Sequence changes in a nanobody against a tetratricopeptide repeat protein

The target was a tetratricopeptide repeat protein from uncultured Acetatifactor sp.

Target sequence: MAGRLEEACAEAKEALRLDAEDINVLTMAGDLFSQTGECEKALSCWDRAYANDSTQISCLFSKAELYASMGRTEEAIGQYEEILAWLEGQGYNMELEGAHPRRRIQELRGEGCVPHSVQEIFPPIQAI

Starting nanobody, numbered sequentially: QVQLQESGGGLVAAGGSLRLSCAASGNISSIMAVGWYRQAPGKERELVASILWSGRTNYADSVKGRFTISRDNAKNTVYLAMASLKPEDTAVYYCAATSRLGRPGDEIKESEYQYWGQGTQVTVSS

Predicted structure:
């Protein structure tokens, strides 16, 4: 497992050297840097991917969870609030599509009785 | 990256049923939507059904009431249950996934799907 991750990261770094602004390369690299603990590099990759194509909403979810894992709670909450605003602006059903970001915000704030099953609903789709 | 593998295709008599599977591996947490596409001989590839991370589904008019898309998060698998099959349903069926979202009432464009399986043949005989 560790050897495959190291190989994947080396391939991602080479792909970035060859095409630093390809959205698929940036998204892949961000995910791999997150897995190796290179958090600022991961955030930078996701920021660039989202800036190049604002339909790459998964990058915002990834940033939110990385911030949360780093203990940067207010930044994680802010990111989920941005996701909620994006969903609402697009006309999504906020009771359905907004449910997970709202639960994560409540959990990050330590508010109220958040159902224990919140961890079972983690966007994006964990299974296809 | 995400890898997708379809299975469950084959030959079936008209009126029959099949269930296609799309097993996902790799960075599956980035997937926001999965779609099933099909391409019949001599035709352009068309969306059959899609499912969002939220569970919201969408279907082509030609399959509504006959096909059901669903997912099993524990198995990282999306299914297409096909019933009341017709010869017109004969096609290669592809599973596709994307980390992108558009408007909820609009289909995610085919060009917005980033990951594709190799396809599985479905043949419906008269």
């Amino acid at each position: 497992m560790a050897g495959r991750l190291e190989e994947a990261c080396a391939e991602a770094k080479e792909a970035l050297r060859l095409d630093a602004e390809d959205i698929n390369v940036l998204t892949m690299a961000g995910d791999l840097f997150s897995q190796t603990g290179e958090c600022e590099k991961a955030l930078s990759c996701w920021d660039r991917a989202y800036a190049n194509d604002s339909t790459q909403i998964s990058c915002l979810f990834s940033k939110a969870e990385l911030y949360a894992s780093m203990g940067r709670t207010e930044e994680a909450i802010g990111q989920y609030e941005e996701i909620l605003a994006w969903l609402e602006g697009q006309g999504y059903n906020m009771e359905l599509e907004g449910a997970h970001p709202r639960r994560r915000i409540q959990e990050l704030r330590g508010e109220g009785c958040v159902p224990h099953s919140v961890q079972e609903i983690f966007p994006p789709i964990q299974a296809i | 990256q995400v890898q997708l593998q379809e299975s469950g295709g084959g030959l079936v008599a008209a009126g029959g049923s099949l269930r296609l599977s799309c097993a996902a591996s790799g960075n599956i947490s980035s997937i926001m939507a999965v779609g099933w596409y099909r391409q019949a001989p001599g035709k352009e590839r068309e969306l059959v059904a899609s499912i969002l991370w939220s569970g919201r589904t969408n279907y082509a008019d030609s399959v509504k009431g006959r096909f059901t898309i669903s997912r099993d998060n524990a198995k990282n698998t999306v299914y297409l249950a096909m019933a009341s099959l017709k010869p017109e349903d004969t096609a290669v069926y592809y599973c596709a996934a994307t980390s992108r979202l558009g408007r909820p009432g609009d289909e995610i464009k085919e060009s917005e799907y980033q990951y594709w399986g190799q396809g599985t043949q479905v043949t419906v005989s008269s």

All structures were predicted, and the binding outcomes were computed from their interfaces rather than measured.

Trial 1. S54T in CDR2 and R103T in CDR3 reduced predicted binding relative to the starting design, which remained the template. S54 had lain against target L96 and hydrogen-bonded to target E97, whereas R103 had only grazed the surface. The variant could not be placed reliably, so crowding by threonine's extra methyl group at position 54 was only a possibility.

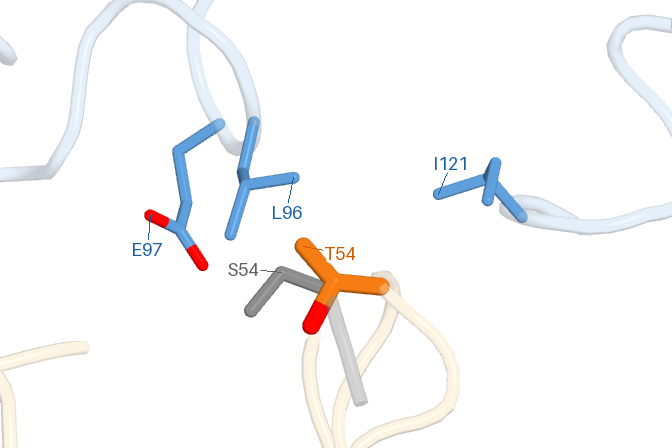
S54T, with the old side chain in gray, the new one in orange and target L96, E97 and I121 in blue. These views use one predicted model apiece and draw its polar contacts as dashes; only those that persist from model to model count as bonds in the text.

Trial 2. The CDR3 changes L101E and P104T greatly reduced predicted binding. L101 had nestled against target I57, W86 and Y92, with a backbone hydrogen bond to target T55, while P104 had rested on target Q90, G91 and Y92. No dependable pose emerged. A charge among hydrophobic residues and the loss of proline's rigidity could both have been costly.

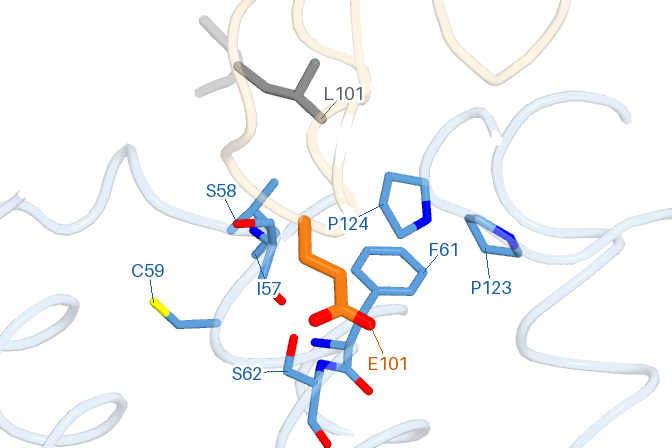
L101E, laid onto the template's pose, with target I57, S58, F61 and P123.

Trial 3. With W53F and R56T in CDR2, predicted binding was essentially unchanged, and the template was kept. The smaller ring retained target E97 but lost target L87 and P123, and T56 replaced the salt bridge to E97 with a hydrogen bond. A shift in pose brought framework R71 against target F122, perhaps offsetting those losses.

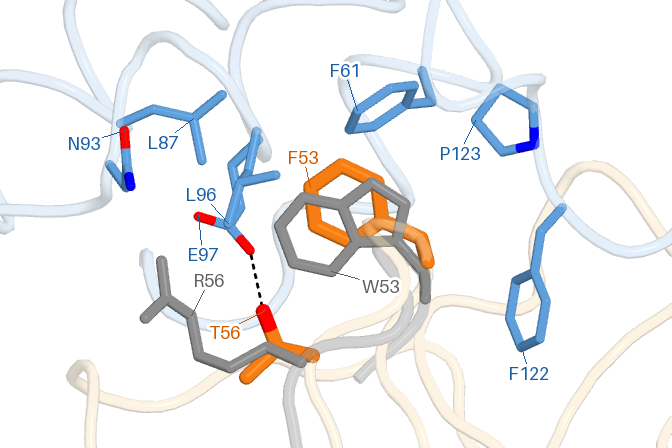
W53F and R56T with target L87, L96, E97 and P123.

Trial 4. S30Q in CDR1 and L101I left predicted binding about the same and were not carried forward. I101 preserved leucine's packing and backbone bond, as might be expected of a similarly sized aliphatic residue. Q30 added hydrogen bonds to target D31, S58 and S62, and binder W53 reached target I57, yet these gains brought no net benefit.

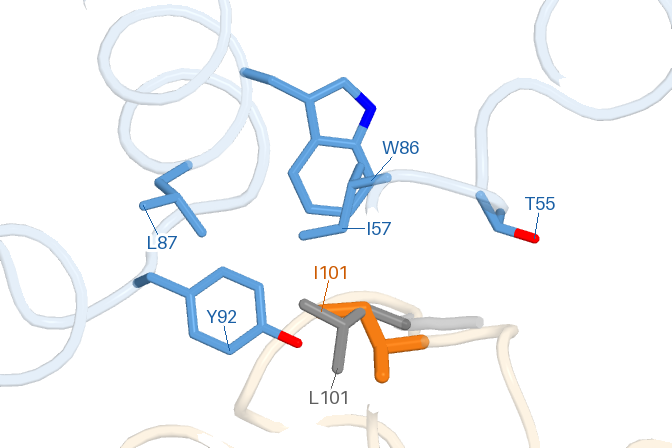
L101I with target T55, I57, W86 and Y92.

Trial 5. Predicted binding was reduced by A97D and L101R in CDR3. A97 had made no lasting contact with the target, and the variant's placement was uncertain. Arginine probably suited the hydrophobic surroundings of position 101 poorly, although aspartate at the base of the loop might also have disturbed its shape.

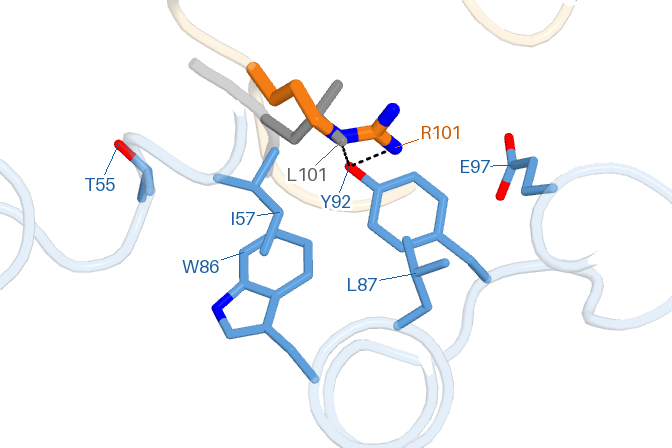
L101R with target I57, W86, Y92 and E97.

Trial 6. I51Y and R56F, both in CDR2, reduced predicted binding. I51 had only brushed target I125, while R56 had paired with target E97. Phenylalanine could offer that carboxylate neither a salt bridge nor the hydrogen bond seen with threonine. Without a reliable model, this loss could not be separated from the added bulk at position 51.

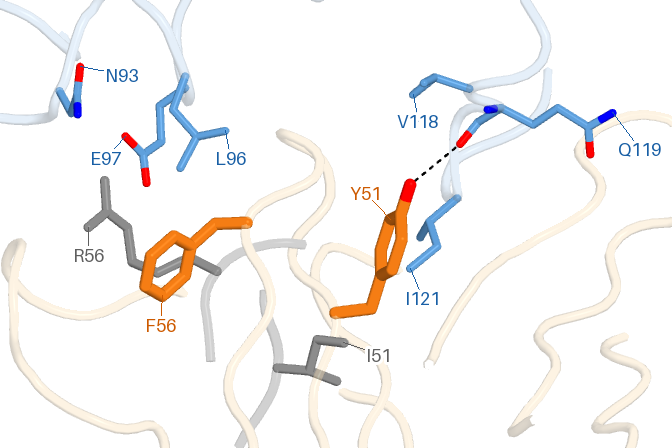
R56F and I51Y with target L96, E97, V118 and I121.

Trial 7. Combining L52N in CDR2 with R100S in CDR3 reduced predicted binding. L52 had made only marginal contacts, but R100 had formed a salt bridge with target D53 and lain along target T55 and Q56. Serine lacked the charge and reach for that role, a plausible cost, though the new contacts could not be established.

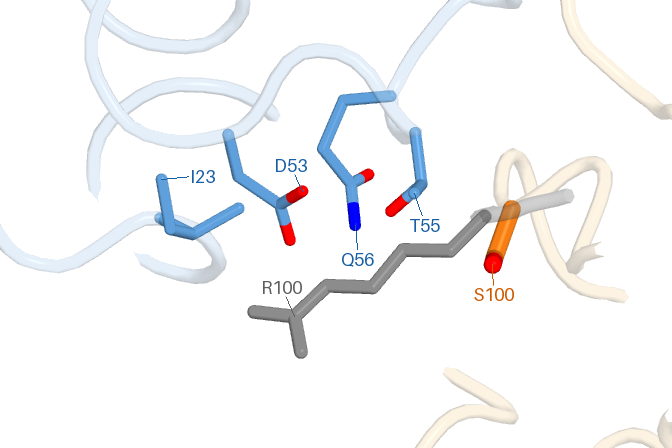
R100S with target D53, T55 and Q56.

Trial 8. After R100Y and L101N, predicted binding was reduced. The pair removed both the positive charge facing target D53 and the aliphatic side chain beside target I57 and W86. Either loss might have explained why no convincing complex was modelled.

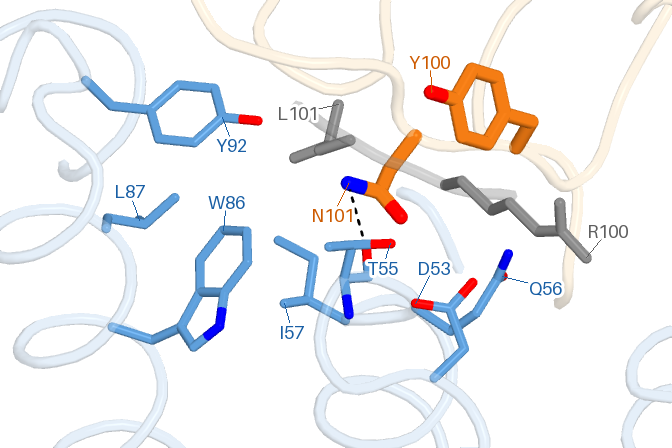
L101N and R100Y with target D53, I57, W86 and Y92.

Trial 9. I31F in CDR1, together with R100L, reduced predicted binding. I31 had touched I128 at the end of the target chain, and the variant had no trustworthy pose. Leucine could not reproduce arginine's salt bridge, but a poor fit of the larger F31 could also have contributed.

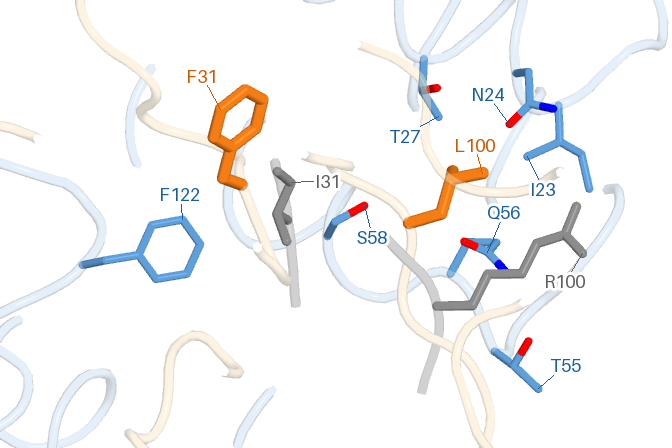
R100L and I31F with target N24, T55, Q56 and F122.

Trial 10. W53Y and R103P improved predicted binding, and this variant became the template. In a shifted pose, Y53 gave up tryptophan's contacts with target L87 and P123, lay against target F61 and E97, and hydrogen-bonded to the E97 backbone. Binder R100 gained a hydrogen bond to target Q56, while P103 merely skimmed target Y92. Tyrosine's hydroxyl, a stiffer CDR3 or both may have helped.

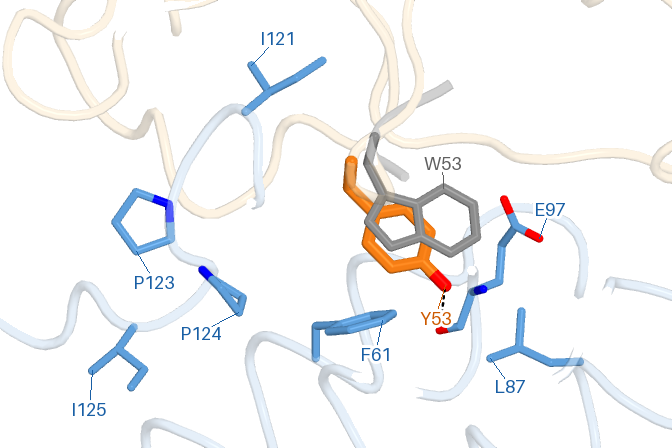
W53Y with target F61, L87, E97 and P123.

Trial 11. Relative to the new template, S54Y and P104V greatly reduced predicted binding. A bulky ring replaced the small serine beside target L96 and E97, and the proline that had covered target Q90 to Y92 was gone. Crowding and an altered loop shape were both possible, but the model was too uncertain to distinguish them.

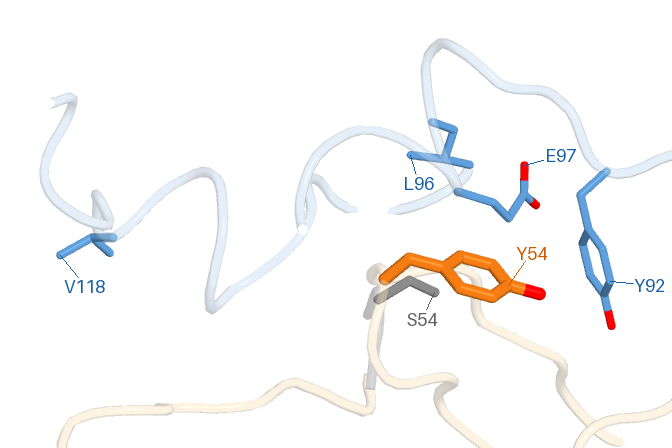
S54Y with target Y92, L96, E97 and V118.

Trial 12. Pairing S54Y with R100L reduced predicted binding. Y54 kept serine's contacts, but L100 lost the salt bridge to target D53 and hydrogen bonds to target N24 and Q56. As the nanobody moved, its R56 parted from target L96 and E97, and its M32 from target I57. New contacts with target D31, S62 and E65 apparently did not make up for these losses.

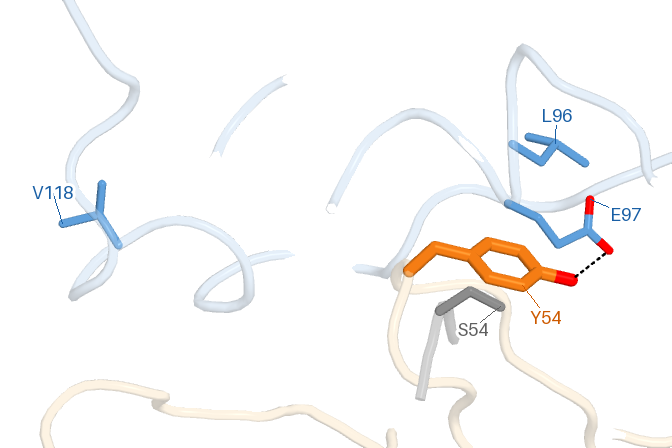
S54Y with target L96, E97 and V118.

Trial 13. Predicted binding was sharply reduced when S54Y accompanied L101Q. The complex could not be modelled with confidence. Glutamine put a polar amide where leucine had met target I57, W86 and Y92, echoing the earlier polar replacements, although Y54 may have shared the cost.

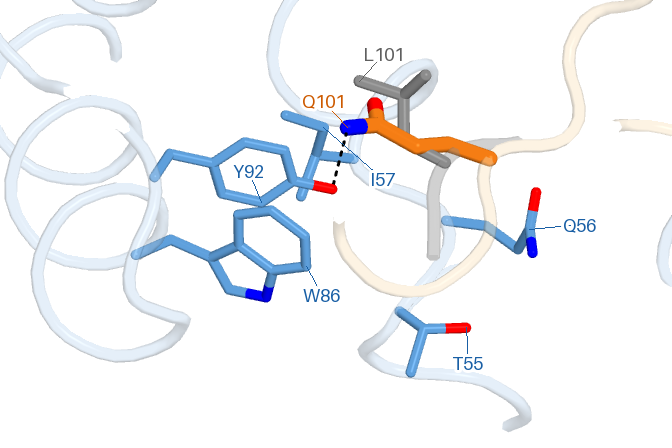
L101Q with target T55, I57, W86 and Y92.

Trial 14. S54Q and the CDR3 change S99Q greatly reduced predicted binding. Q54 still touched target L96 and E97 but lost the hydrogen bond to E97. Q99 kept the bond to target Q56 and the backbone pairing with target S58, trading another hydrogen bond to S58 for packing. These modest differences did not explain so large an effect.

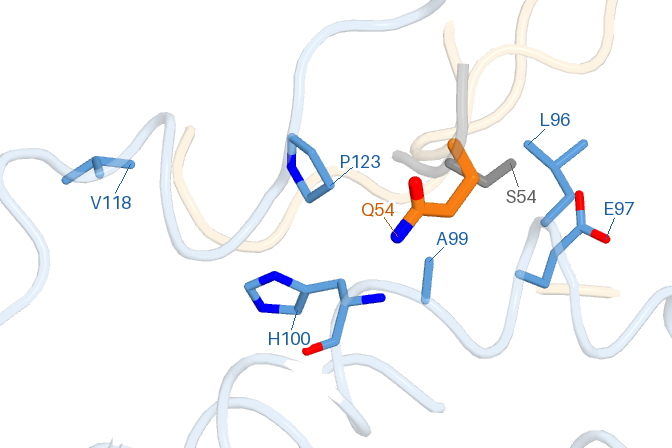
S54Q with target L96, E97, H100 and P123.

Trial 15. S99K with L101F reduced predicted binding. K99 lost the hydrogen bonds to target Q56 and S58, while F101 left target T55, W86 and Y92 to lie against I57, S58 and F61. In the rearranged complex, binder P103 and P104 gained contacts, but binder N27 and M32 lost packing. The larger side chains seemed not to fit the loop's original position.

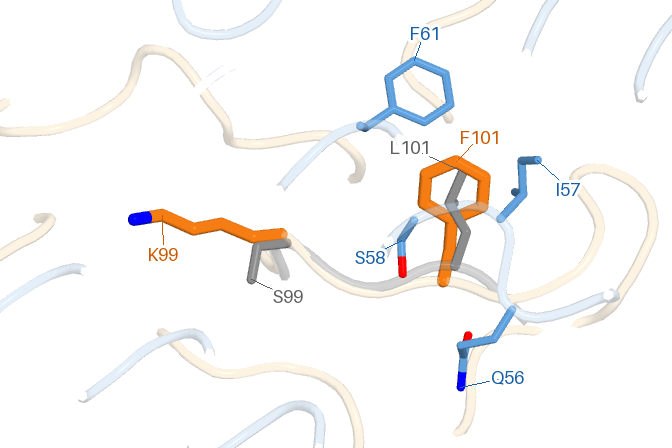
L101F and S99K, with the old binder laid onto the new pose, beside target Q56, I57, S58 and F61.

Trial 16. The CDR1 changes I28V and S29F improved predicted binding and were carried into the template. Neither position had steadily touched the target, and V28 still did not. F29, however, settled against target S58, F61, S62, E65, F122 and I125. Binder N27 gained a hydrogen bond to target S62 and binder Y53 reached target F122, though binder R100 lost its hydrogen bond to target Q56. Burial of the new ring was a plausible explanation, but neither change was tested alone.

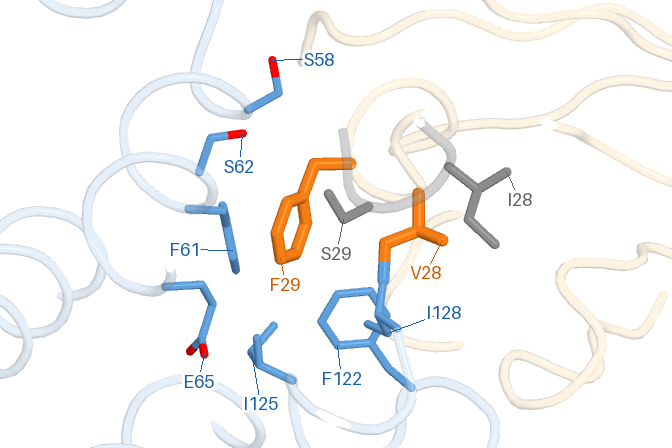
S29F and I28V with target F61, S62, E65, F122 and I125.

Trial 17. Against this template, predicted binding was reduced by F29W and the CDR2 change G55R. Of phenylalanine's target partners, W29 kept only E65, and it met target H100 and P123 instead, suggesting that the larger ring did not fit the same site. R55 made only glancing contacts, and framework N73 gained a hydrogen bond to the backbone of target F122.

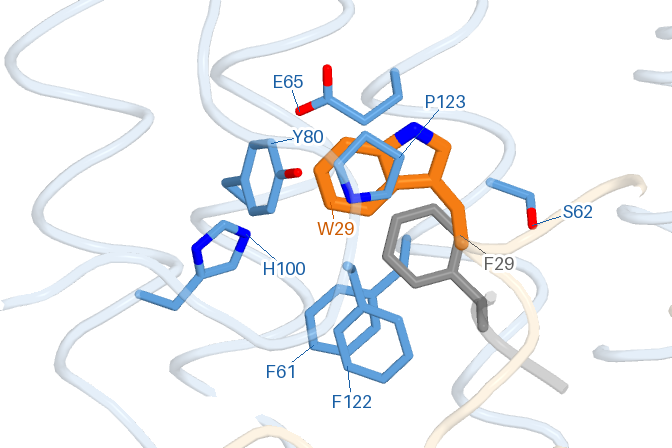
F29W with target F61, E65, H100, F122 and P123.

Trial 18. F29S and S99G left predicted binding effectively unchanged, so the template was retained. S29 lost nearly all of the ring's packing, while G99 gave up the bond to target Q56 and paired with the backbone of target I57 and S58. In the altered pose, binder I51 and R71 met target F122, and binder R100 regained its bond to Q56. These gains may have compensated for the missing ring.

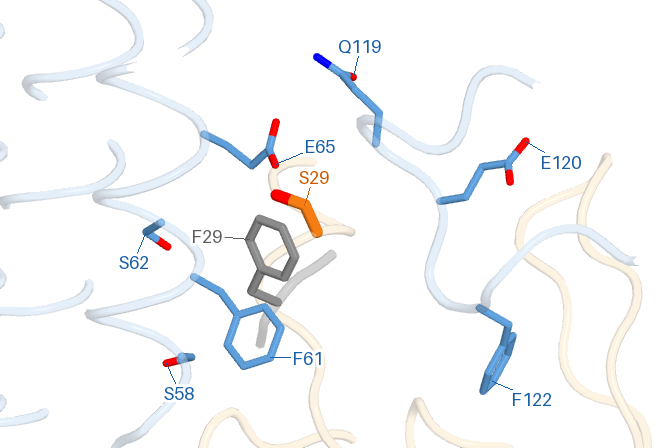
F29S with target S58, F61, S62, E65 and F122.

The best design was that of trial 16, carrying I28V, S29F, W53Y and R103P. Its predicted binding was greatly improved over the start, and its interface was modelled with moderate confidence.

Final sequence: QVQLQESGGGLVAAGGSLRLSCAASGNVFSIMAVGWYRQAPGKERELVASILYSGRTNYADSVKGRFTISRDNAKNTVYLAMASLKPEDTAVYYCAATSRLGPPGDEIKESEYQYWGQGTQVTVSS

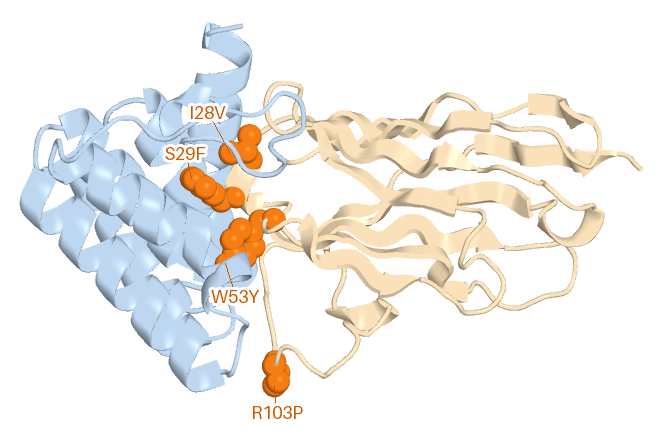
The final complex, with the target in pale blue, the binder in pale orange and the side chains changed from the start as orange spheres.

Because changes came in pairs, preferences at single positions remained inferences. In CDR3, the predictions favored leucine or isoleucine at 101 against target I57 and W86, arginine at 100 opposite target D53, a small residue at 99 beside target S58, and proline at 104 over target Q90 to Y92. In CDR2, they favored hydrogen-bond donors around target E97: tyrosine at 53 (introduced with proline at 103), serine at 54 and arginine at 56, where threonine was also tolerated. In CDR1, N27 bonded to target D31 and S62, while M32 and F29 covered the surface around target F61, although the ring was dispensable alongside G99. The predictions disfavored designs that put a charged, polar or aromatic residue at 101, replaced R100 or P104, enlarged position 54 or 99, or carried tryptophan at 29.